# A nanobody interface with a GIY-YIG domain-containing protein

The target is a GIY-YIG domain-containing protein from Acidobacteria bacterium RIFCSPLOWO2_12_FULL_59_11.

Target sequence, possibly one domain of the protein: MLTLAKGIGPPSSGIYALYHEEQLVYIGKASKGTTKSKRTLRSRLNEHCTKIDKRQNISCEMMQCRYLVFNSEWWVFAAEYALMAHYRPEWNESGFGSKTPGKGRPGTGRVSRWDDLFPRKP

Starting nanobody, numbered sequentially along the chain rather than by an antibody scheme: QVQLVESGGGSVQAGGSLRLSCAASGSTSSILVYGWFRQAPGKEREGVAALVVSDGKPYYANSVKGRFTVSLDNAKNTVYLQMNSLKPEDTALYYCAALDASSFLNQLRNRFSYWGQGTQVTVSA

Folding the sequences together gives this model.
Amino acid sequence: MLTLAKGIGPPSSGIYALYHEEQLVYIGKASKGTTKSKRTLRSRLNEHCTKIDKRQNISCEMMQCRYLVFNSEWWVFAAEYALMAHYRPEWNESGFGSKTPGKGRPGTGRVSRWDDLFPRKP
Amino acid sequence: QVQLVESGGGSVQAGGSLRLSCAASGSTSSILVYGWFRQAPGKEREGVAALVVSDGKPYYANSVKGRFTVSLDNAKNTVYLQMNSLKPEDTALYYCAALDASSFLNQLRNRFSYWGQGTQVTVSA
Repeated sequence: MLTLAKGIGPPSSGIYALYHEEQLVYIGKASKGTTKSKRTLRSRLNEHCTKIDKRQNISCEMMQCRYLVFNSEWWVFAAEYALMAHYRPEWNESGFGSKTPGKGRPGTGRVSRWDDLFPRKP
Repeated sequence: QVQLVESGGGSVQAGGSLRLSCAASGSTSSILVYGWFRQAPGKEREGVAALVVSDGKPYYANSVKGRFTVSLDNAKNTVYLQMNSLKPEDTALYYCAALDASSFLNQLRNRFSYWGQGTQVTVSA
């Protein structure tokens, strides 16, 4: 298990897991999407590290991660789906990687359960 | 430990059908996804189909959608790949693979946790 840091992970598609206090808290994927930016395990882990370091009561270096590389990006959908259904990690259900547009716009003052646990630094 | 053994490969004329089987044995209760991959000579291995064990949800490569169907017989621990309307470009060594629940805990692995040895499919024009 690796300590989370910027630059961790390869520039490839795959699945990753984040650990906090030795508990699996998040499962995510990196794949080419329909977006304008290329997503890799490295870029996704960097984004999470940056997000976490802006918060109180947690830091990137307090996190651990694991990842599994897939050669074909479309396979990551099946793997992520199956792993999330199996493990039900808490941060996947608490807004850490929230993709719920319309429930609270970014910057509108709406907070997820994750945001309540780890407030932004002053 | 899990062992995967493929069978059902062979030679067929274009437009024909084959059904591949992948018999899984050992500690199979922790398998989350079965997958089918193929590799033609001089090409990279590519994913063909996947099946999520918990609900049977299938995934397919665009090149095989509508022609191939993946399924699982839980009683036999056997995964099938029904291949219809075969084309010469489907000629390849076909592998079965499995993603184990603990496999992503092994961060040095680049692929599924278990792989079969492969079964050859040859499609003549």

Every structure and effect described here is a computed prediction, and none rests on measured binding.

## CDR3 against the strands and helix

Methionine in place of the binder's Phe104, in CDR3, makes no clear difference to predicted binding. The phenylalanine lies against the target's Ala17, Leu68 and Leu83, where strands meet a helix. Methionine keeps these contacts, reaches Ile15 and Tyr16, and makes backbone hydrogen bonds to Tyr19 and Arg66. A flexible nonpolar chain apparently serves as well as a ring, and the added contacts bring no evident benefit. The starting design is retained.

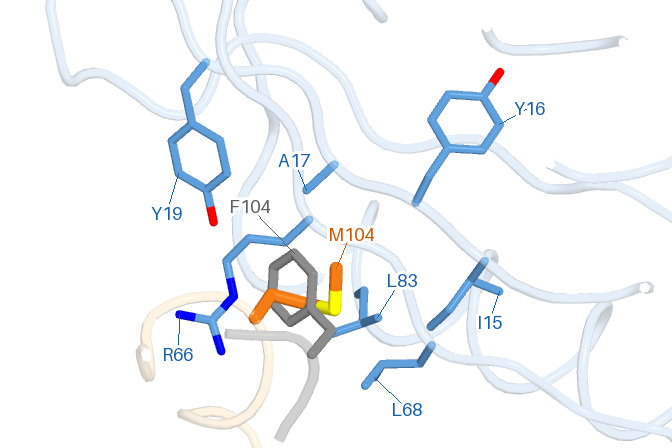
Methionine in place of Phe104 near the target's Ala17, Leu68 and Leu83, with the old side chain gray, the new one orange and target residues blue. Here and below, any dashes link polar atoms that lie close in one sampled model; only those that persist from model to model count as bonds in the text.

Leucine in place of Ala101, also in CDR3, is predicted to strengthen binding. Alanine touches the target's His86 and makes a backbone hydrogen bond to Tyr87, whereas leucine rests on Ala79 and Leu83 of the helix. Nearby binder residues adjust: Phe37 gains the target's Trp74, Ala97 gains Trp75, and Leu99 trades Ala79 for Phe70, while Leu32 leaves Ala82 and Phe112 leaves Trp75. Covering more nonpolar surface plausibly outweighs the lost hydrogen bond. This mutant becomes the best design so far.

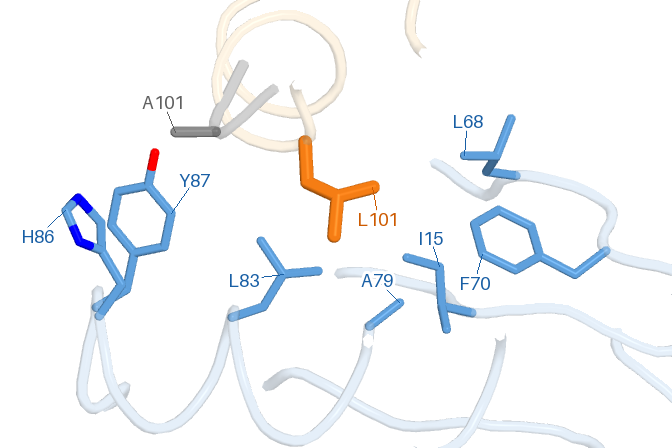
Leucine in place of Ala101, with the target's Ala79, Leu83, His86 and Tyr87.

Against that design, the mutant with proline in place of Gln107 in CDR3 is predicted to bind about equally well. Glutamine lies along the target's Arg66 and hydrogen-bonds to it, while proline scarcely reaches it. The binder's Leu105 also loses its backbone bond to Arg66, but Ser102 picks up the target's His86 and Tyr87, and Leu32 regains Ala82. Either the bonds to Arg66 are worth little or the gains offset them. Glutamine stays.

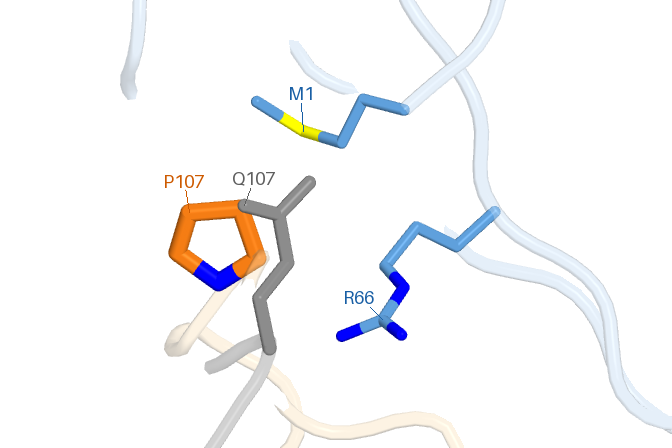
Proline in place of Gln107, beside the target's Met1 and Arg66.

## CDR1 and CDR2 along the helix

Serine in place of Tyr34, in CDR1, makes the nanobody bind no differently in the prediction. Both residues only graze the target's Trp75, so removing the large ring sacrifices little at the interface. The mutation is not carried forward.

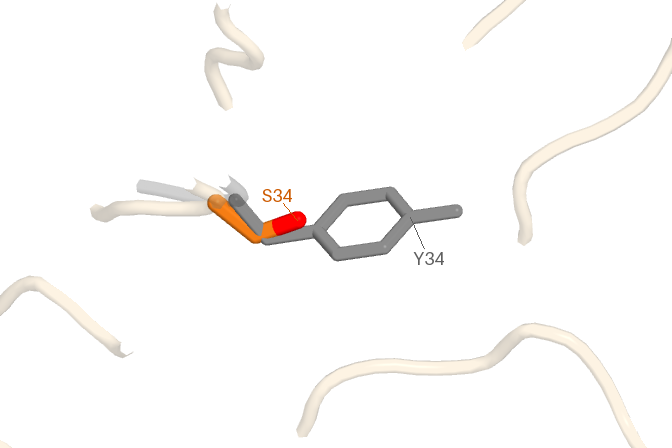
Serine in place of Tyr34, with no target residue near enough to be drawn.

Isoleucine in place of Asp55, in CDR2, leaves predicted binding much as it is. Aspartate both touches the target's Tyr81 and hydrogen-bonds to it. Isoleucine keeps only the packing, and the binder's Val52 gains contact with Ala78. The hydrogen bond therefore seems dispensable, perhaps because water competes for it or because nonpolar contact compensates. Aspartate is retained.

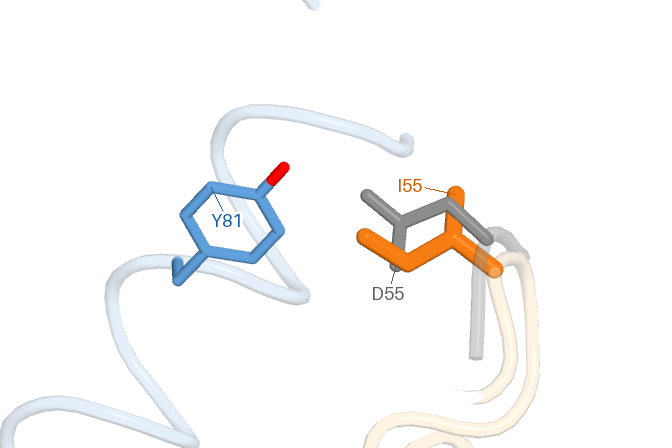
Isoleucine in place of Asp55, next to the target's Tyr81.

Compared with the best design so far, the mutant with tyrosine in place of Val52 in CDR2 is predicted to be a far weaker binder. Valine sits against the target's Tyr81 and Ala82, while tyrosine meets Ala78 and Tyr81. Although the binder's Leu99 gains Ala79, Asp55 no longer lies against Tyr81 and Tyr59 loses Ala78. The ring is probably too large for this space and disturbs its CDR2 neighbours. Valine stays.

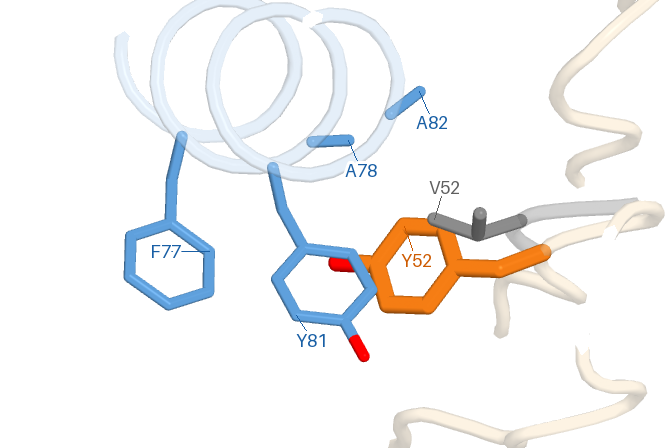
Tyrosine in place of Val52, with the target's Phe77, Ala78, Tyr81 and Ala82.

## Nonpolar side chains of CDR3

Valine in place of Phe112 makes the binder neither better nor worse in predicted affinity. Each side chain touches the target's Leu68, which suggests that a modest nonpolar group is enough here. The design is left unchanged.

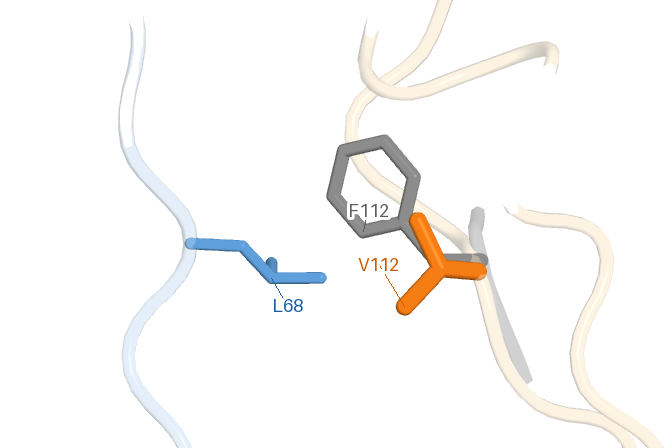
Valine in place of Phe112, beside the target's Leu68.

Leucine in place of Phe104 also leaves predicted binding about the same. In the current design, phenylalanine lies on the target's Arg66, Tyr67 and Leu68, and leucine exchanges Arg66 for Leu83. Taken with the methionine mutant, this implies that the site accepts sizeable nonpolar residues of different shapes. Phenylalanine is kept.

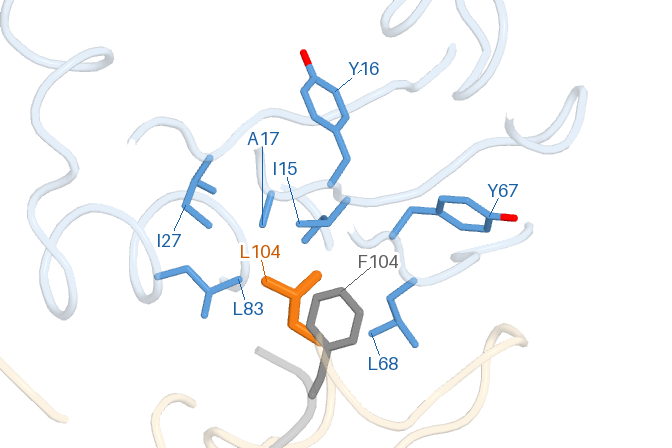
Leucine in place of Phe104, among target residues including Tyr67, Leu68 and Leu83.

Relative to the best design so far, the mutant with arginine in place of Leu99 is expected to bind more weakly. Both residues contact the target's Phe70 and Trp75, but in the mutant the binder's framework residue Phe37 loses Trp74. Arginine can stack on aromatic rings, yet its charge is costly to remove from water, and that cost may dominate on this nonpolar patch. Leucine stays.

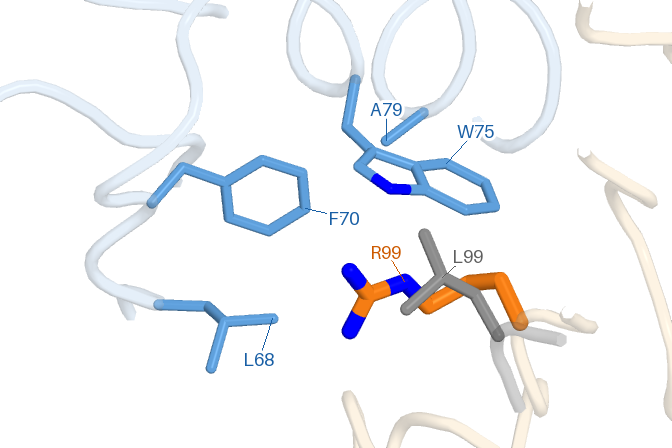
Arginine in place of Leu99, with the target's Leu68, Phe70, Trp75 and Ala79.

## CDR2 and the middle of CDR3

Methionine in place of Val52 makes predicted binding worse. Like tyrosine, it contacts the target's Ala78 and Tyr81 instead of Tyr81 and Ala82, and the binder's Tyr59 again loses Ala78. New contacts from the binder's Leu99 to Ala79 and from Leu105 to Leu24 do not make up the difference. Since methionine is nonpolar, size or shape is the likely problem, with the flexible chain costing less than the rigid ring. Valine is again retained.

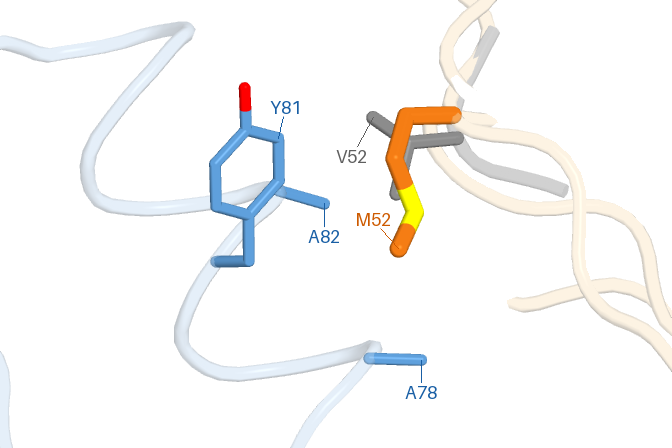
Methionine in place of Val52, with the target's Ala78, Tyr81 and Ala82.

Threonine in place of Ser54 in CDR2, together with isoleucine in place of Leu105 in CDR3, strengthens predicted binding. Serine only brushes the target's Ala85, and threonine is similarly peripheral to Ala85 and His86. Leucine touches the target's Ile27 and Tyr87, with backbone hydrogen bonds to Tyr19 and Arg66. Isoleucine keeps both tyrosines, gives up Ile27 and Arg66, and settles against Leu24 and Leu83. Its branched shape may suit this nonpolar cluster, but neither mutation is tested alone, so the credit belongs to the pair. Both are carried forward.

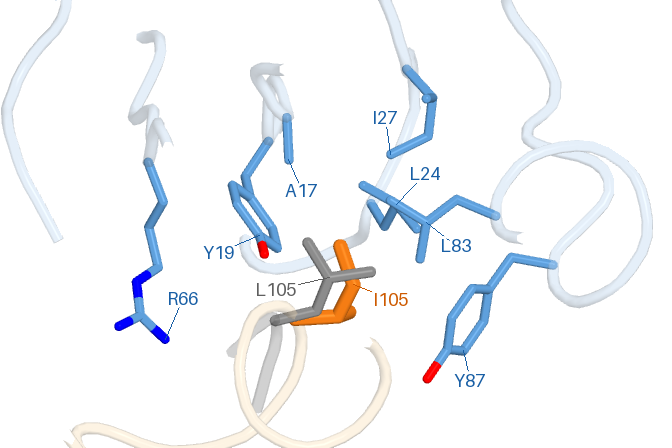
Isoleucine in place of Leu105, among target residues including Tyr19, Leu24, Leu83 and Tyr87.

Compared with this new design, the mutant with isoleucine in place of Tyr59 in CDR2 is predicted to be the stronger binder. Tyrosine contacts the target's Trp74 and Ala78, and isoleucine keeps both while adding Phe77. The binder's Thr54 now also hydrogen-bonds to His86. A compact aliphatic side chain may fit among the helix's rings more easily than another ring does, letting CDR2 seat better. This mutant becomes the best design so far.

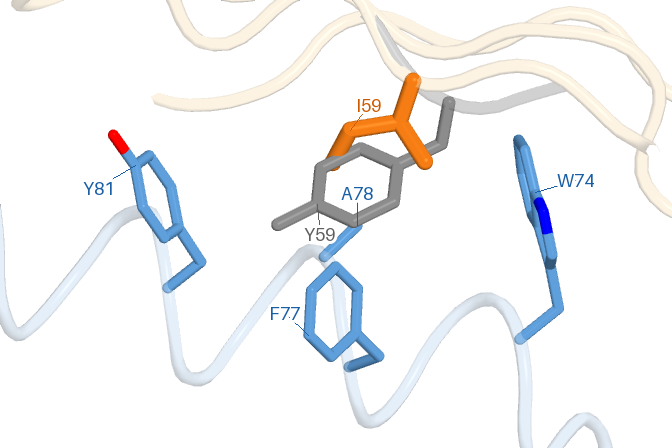
Isoleucine in place of Tyr59, with the target's Trp74, Phe77, Ala78 and Tyr81.

Glycine in place of Gln107 makes the nanobody bind better in the prediction. Glutamine here touches the target's Met1 and Arg66 and hydrogen-bonds to the backbone of Met1. Glycine hardly meets Arg66, and the binder's Val33 also loses Ala78, so the contacts do not explain the gain. Proline likewise withdraws from Arg66 without helping, which suggests that glycine's backbone freedom may matter. Glycine is carried forward.

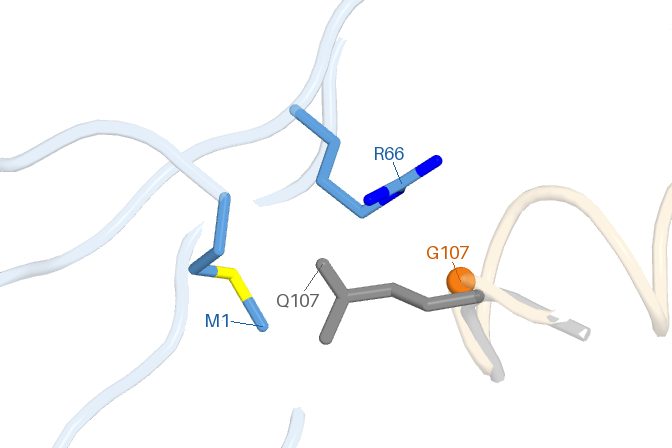
Glycine in place of Gln107, near the target's Met1 and Arg66.

Valine in place of Ala50, in CDR2, leaves predicted binding essentially unchanged. Alanine touches the target's Trp74, and valine extends to Ala78 as well. The binder's Val33, Asp55 and Ala61 gain contact with Ala78, Tyr81 and Trp74 respectively, while Ile59 loses Ala78. The larger side chain may mostly redistribute packing on a surface that is already covered. Alanine stays.

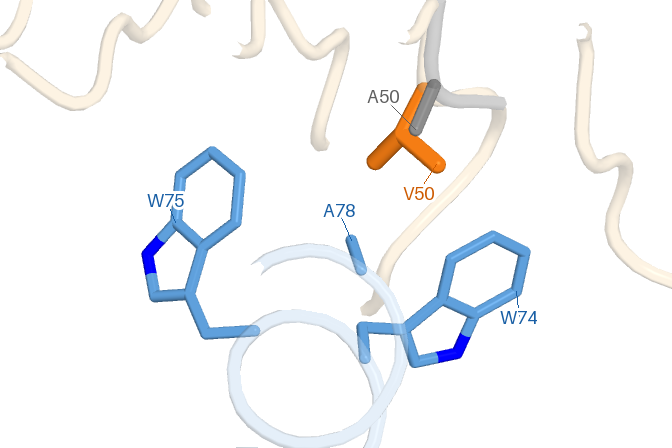
Valine in place of Ala50, with the target's Trp74, Trp75 and Ala78.

## CDR3 and CDR1 around the strands and helix

Against the best design so far, the mutant with valine in place of Ile105 and tyrosine in place of Asn106 is predicted to be the weaker binder. Valine keeps the backbone bond to the target's Tyr19 and the contact with Tyr87, but no longer reaches Leu24 or Leu83. Tyrosine rests on Tyr87, which asparagine only skims. The binder's Val33, Asp55 and Phe104 also gain contact with Ala78, Tyr81 and Ala17 respectively. Poorer filling beside the two leucines is a plausible cause, although the new tyrosine could equally be responsible. Neither mutation is kept.

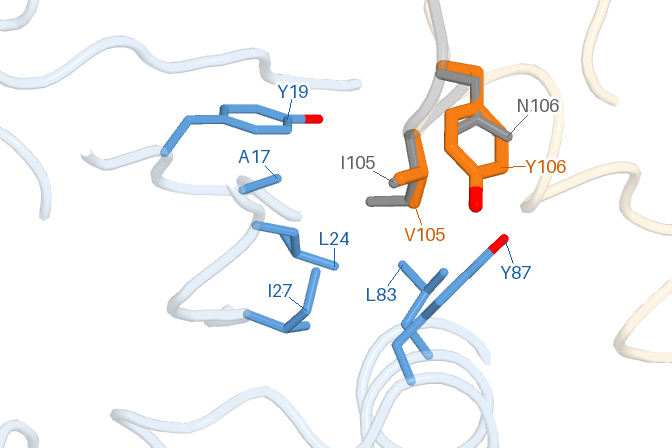
Valine in place of Ile105 and tyrosine in place of Asn106, with target residues including Tyr19, Leu24, Leu83 and Tyr87.

Isoleucine in place of Leu99, combined with tyrosine in place of Gly107, makes predicted binding far worse. Isoleucine retains the target's Phe70 and Trp75 but loses Ala79, which leucine reaches in this design. Tyrosine spreads over the target's Met1, Tyr19 and Arg66, where glycine has almost no contact. Altered branching at 99 and added bulk at 107 could each hurt, and this mutant alone cannot separate them. Both are discarded.

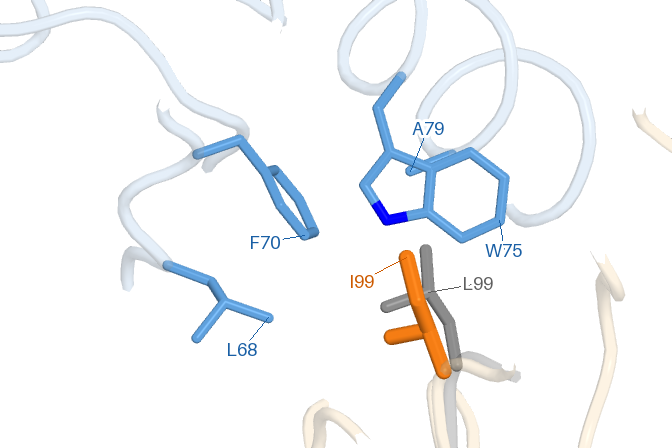
Isoleucine in place of Leu99, with the target's Leu68, Phe70, Trp75 and Ala79.

Glutamine in place of Leu32, in CDR1, weakens predicted binding. Both side chains lie on the target's His86. Elsewhere, the binder's Ser102 loses its hydrogen bond to Tyr87 and Ala50 leaves Trp74, while Val33, Ala61 and Phe104 gain Ala78, Trp74 and Ala17 respectively. A polar amide may be a poorer cover for this end of the helix, though the shifts elsewhere could also contribute. Leucine is retained.

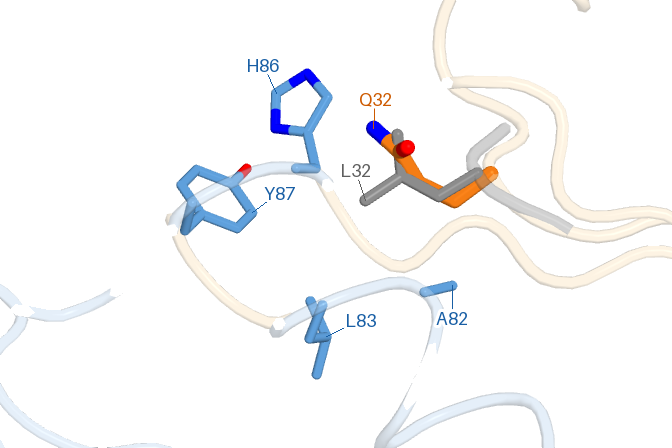
Glutamine in place of Leu32, with the target's Ala82, Leu83, His86 and Tyr87.

Compared with the best design so far, the mutant with only tyrosine in place of Gly107 is expected to bind more weakly. The ring again covers the target's Met1, Tyr19 and Arg66, and the binder's Val33 gains Ala78. More contact thus accompanies a worse prediction, consistent with a loop that benefits from glycine's flexibility and lack of bulk. The loss is smaller than in the double mutant, suggesting that isoleucine at 99 carries a cost of its own in that combination. Glycine stays.

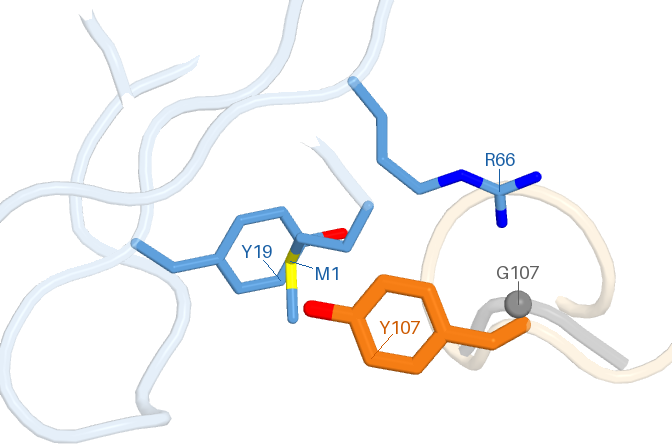
Tyrosine in place of Gly107, with the target's Met1, Tyr19 and Arg66.

## The assembled interface

The best design overall carries Thr54, Ile59, Leu101, Ile105 and Gly107. It is predicted to bind far better than the starting nanobody, and its interface is modelled with confidence.

Final sequence: QVQLVESGGGSVQAGGSLRLSCAASGSTSSILVYGWFRQAPGKEREGVAALVVTDGKPIYANSVKGRFTVSLDNAKNTVYLQMNSLKPEDTALYYCAALDLSSFINGLRNRFSYWGQGTQVTVSA

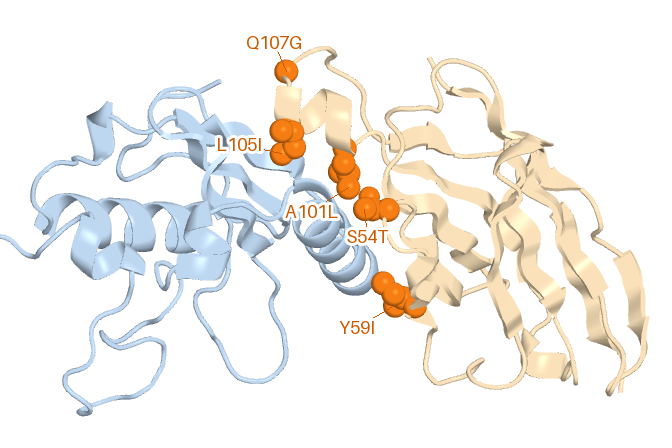
The whole final complex, with the target pale blue, the binder pale orange and the side chains that differ from the start shown as orange spheres.

## What the target asks of a binder

The predictions favor well-fitted aliphatic side chains along the target's helix from Trp74 to Tyr87 and on the adjoining strands. In CDR3, they favor leucine at 99 against the target's Phe70, Trp75 and Ala79, and leucine at 101 against Ala79 and Leu83. Isoleucine at 105 lies against Leu24, Leu83 and Tyr87, though its support comes only from paired mutations, as does that for threonine at 54. In CDR2, the predictions favor compact valine at 52 against Tyr81 and Ala82, and isoleucine at 59 against Trp74, Phe77 and Ala78. Leucine is preferred to glutamine at 32, beside the target's His86, and glycine is the best residue tried at 107.

Other binder positions appear more permissive. Position 104 accepts phenylalanine, methionine or leucine, 112 accepts valine, 50 accepts valine, 55 accepts isoleucine, and 34 does not need its ring.

The predictions argue against larger side chains at 52, arginine and probably isoleucine at 99, glutamine at 32, tyrosine at 107, and valine at 105 paired with tyrosine at 106. On this target, extra contacts and individual hydrogen bonds are poor guides to predicted binding, and the fit of nonpolar side chains appears to matter more.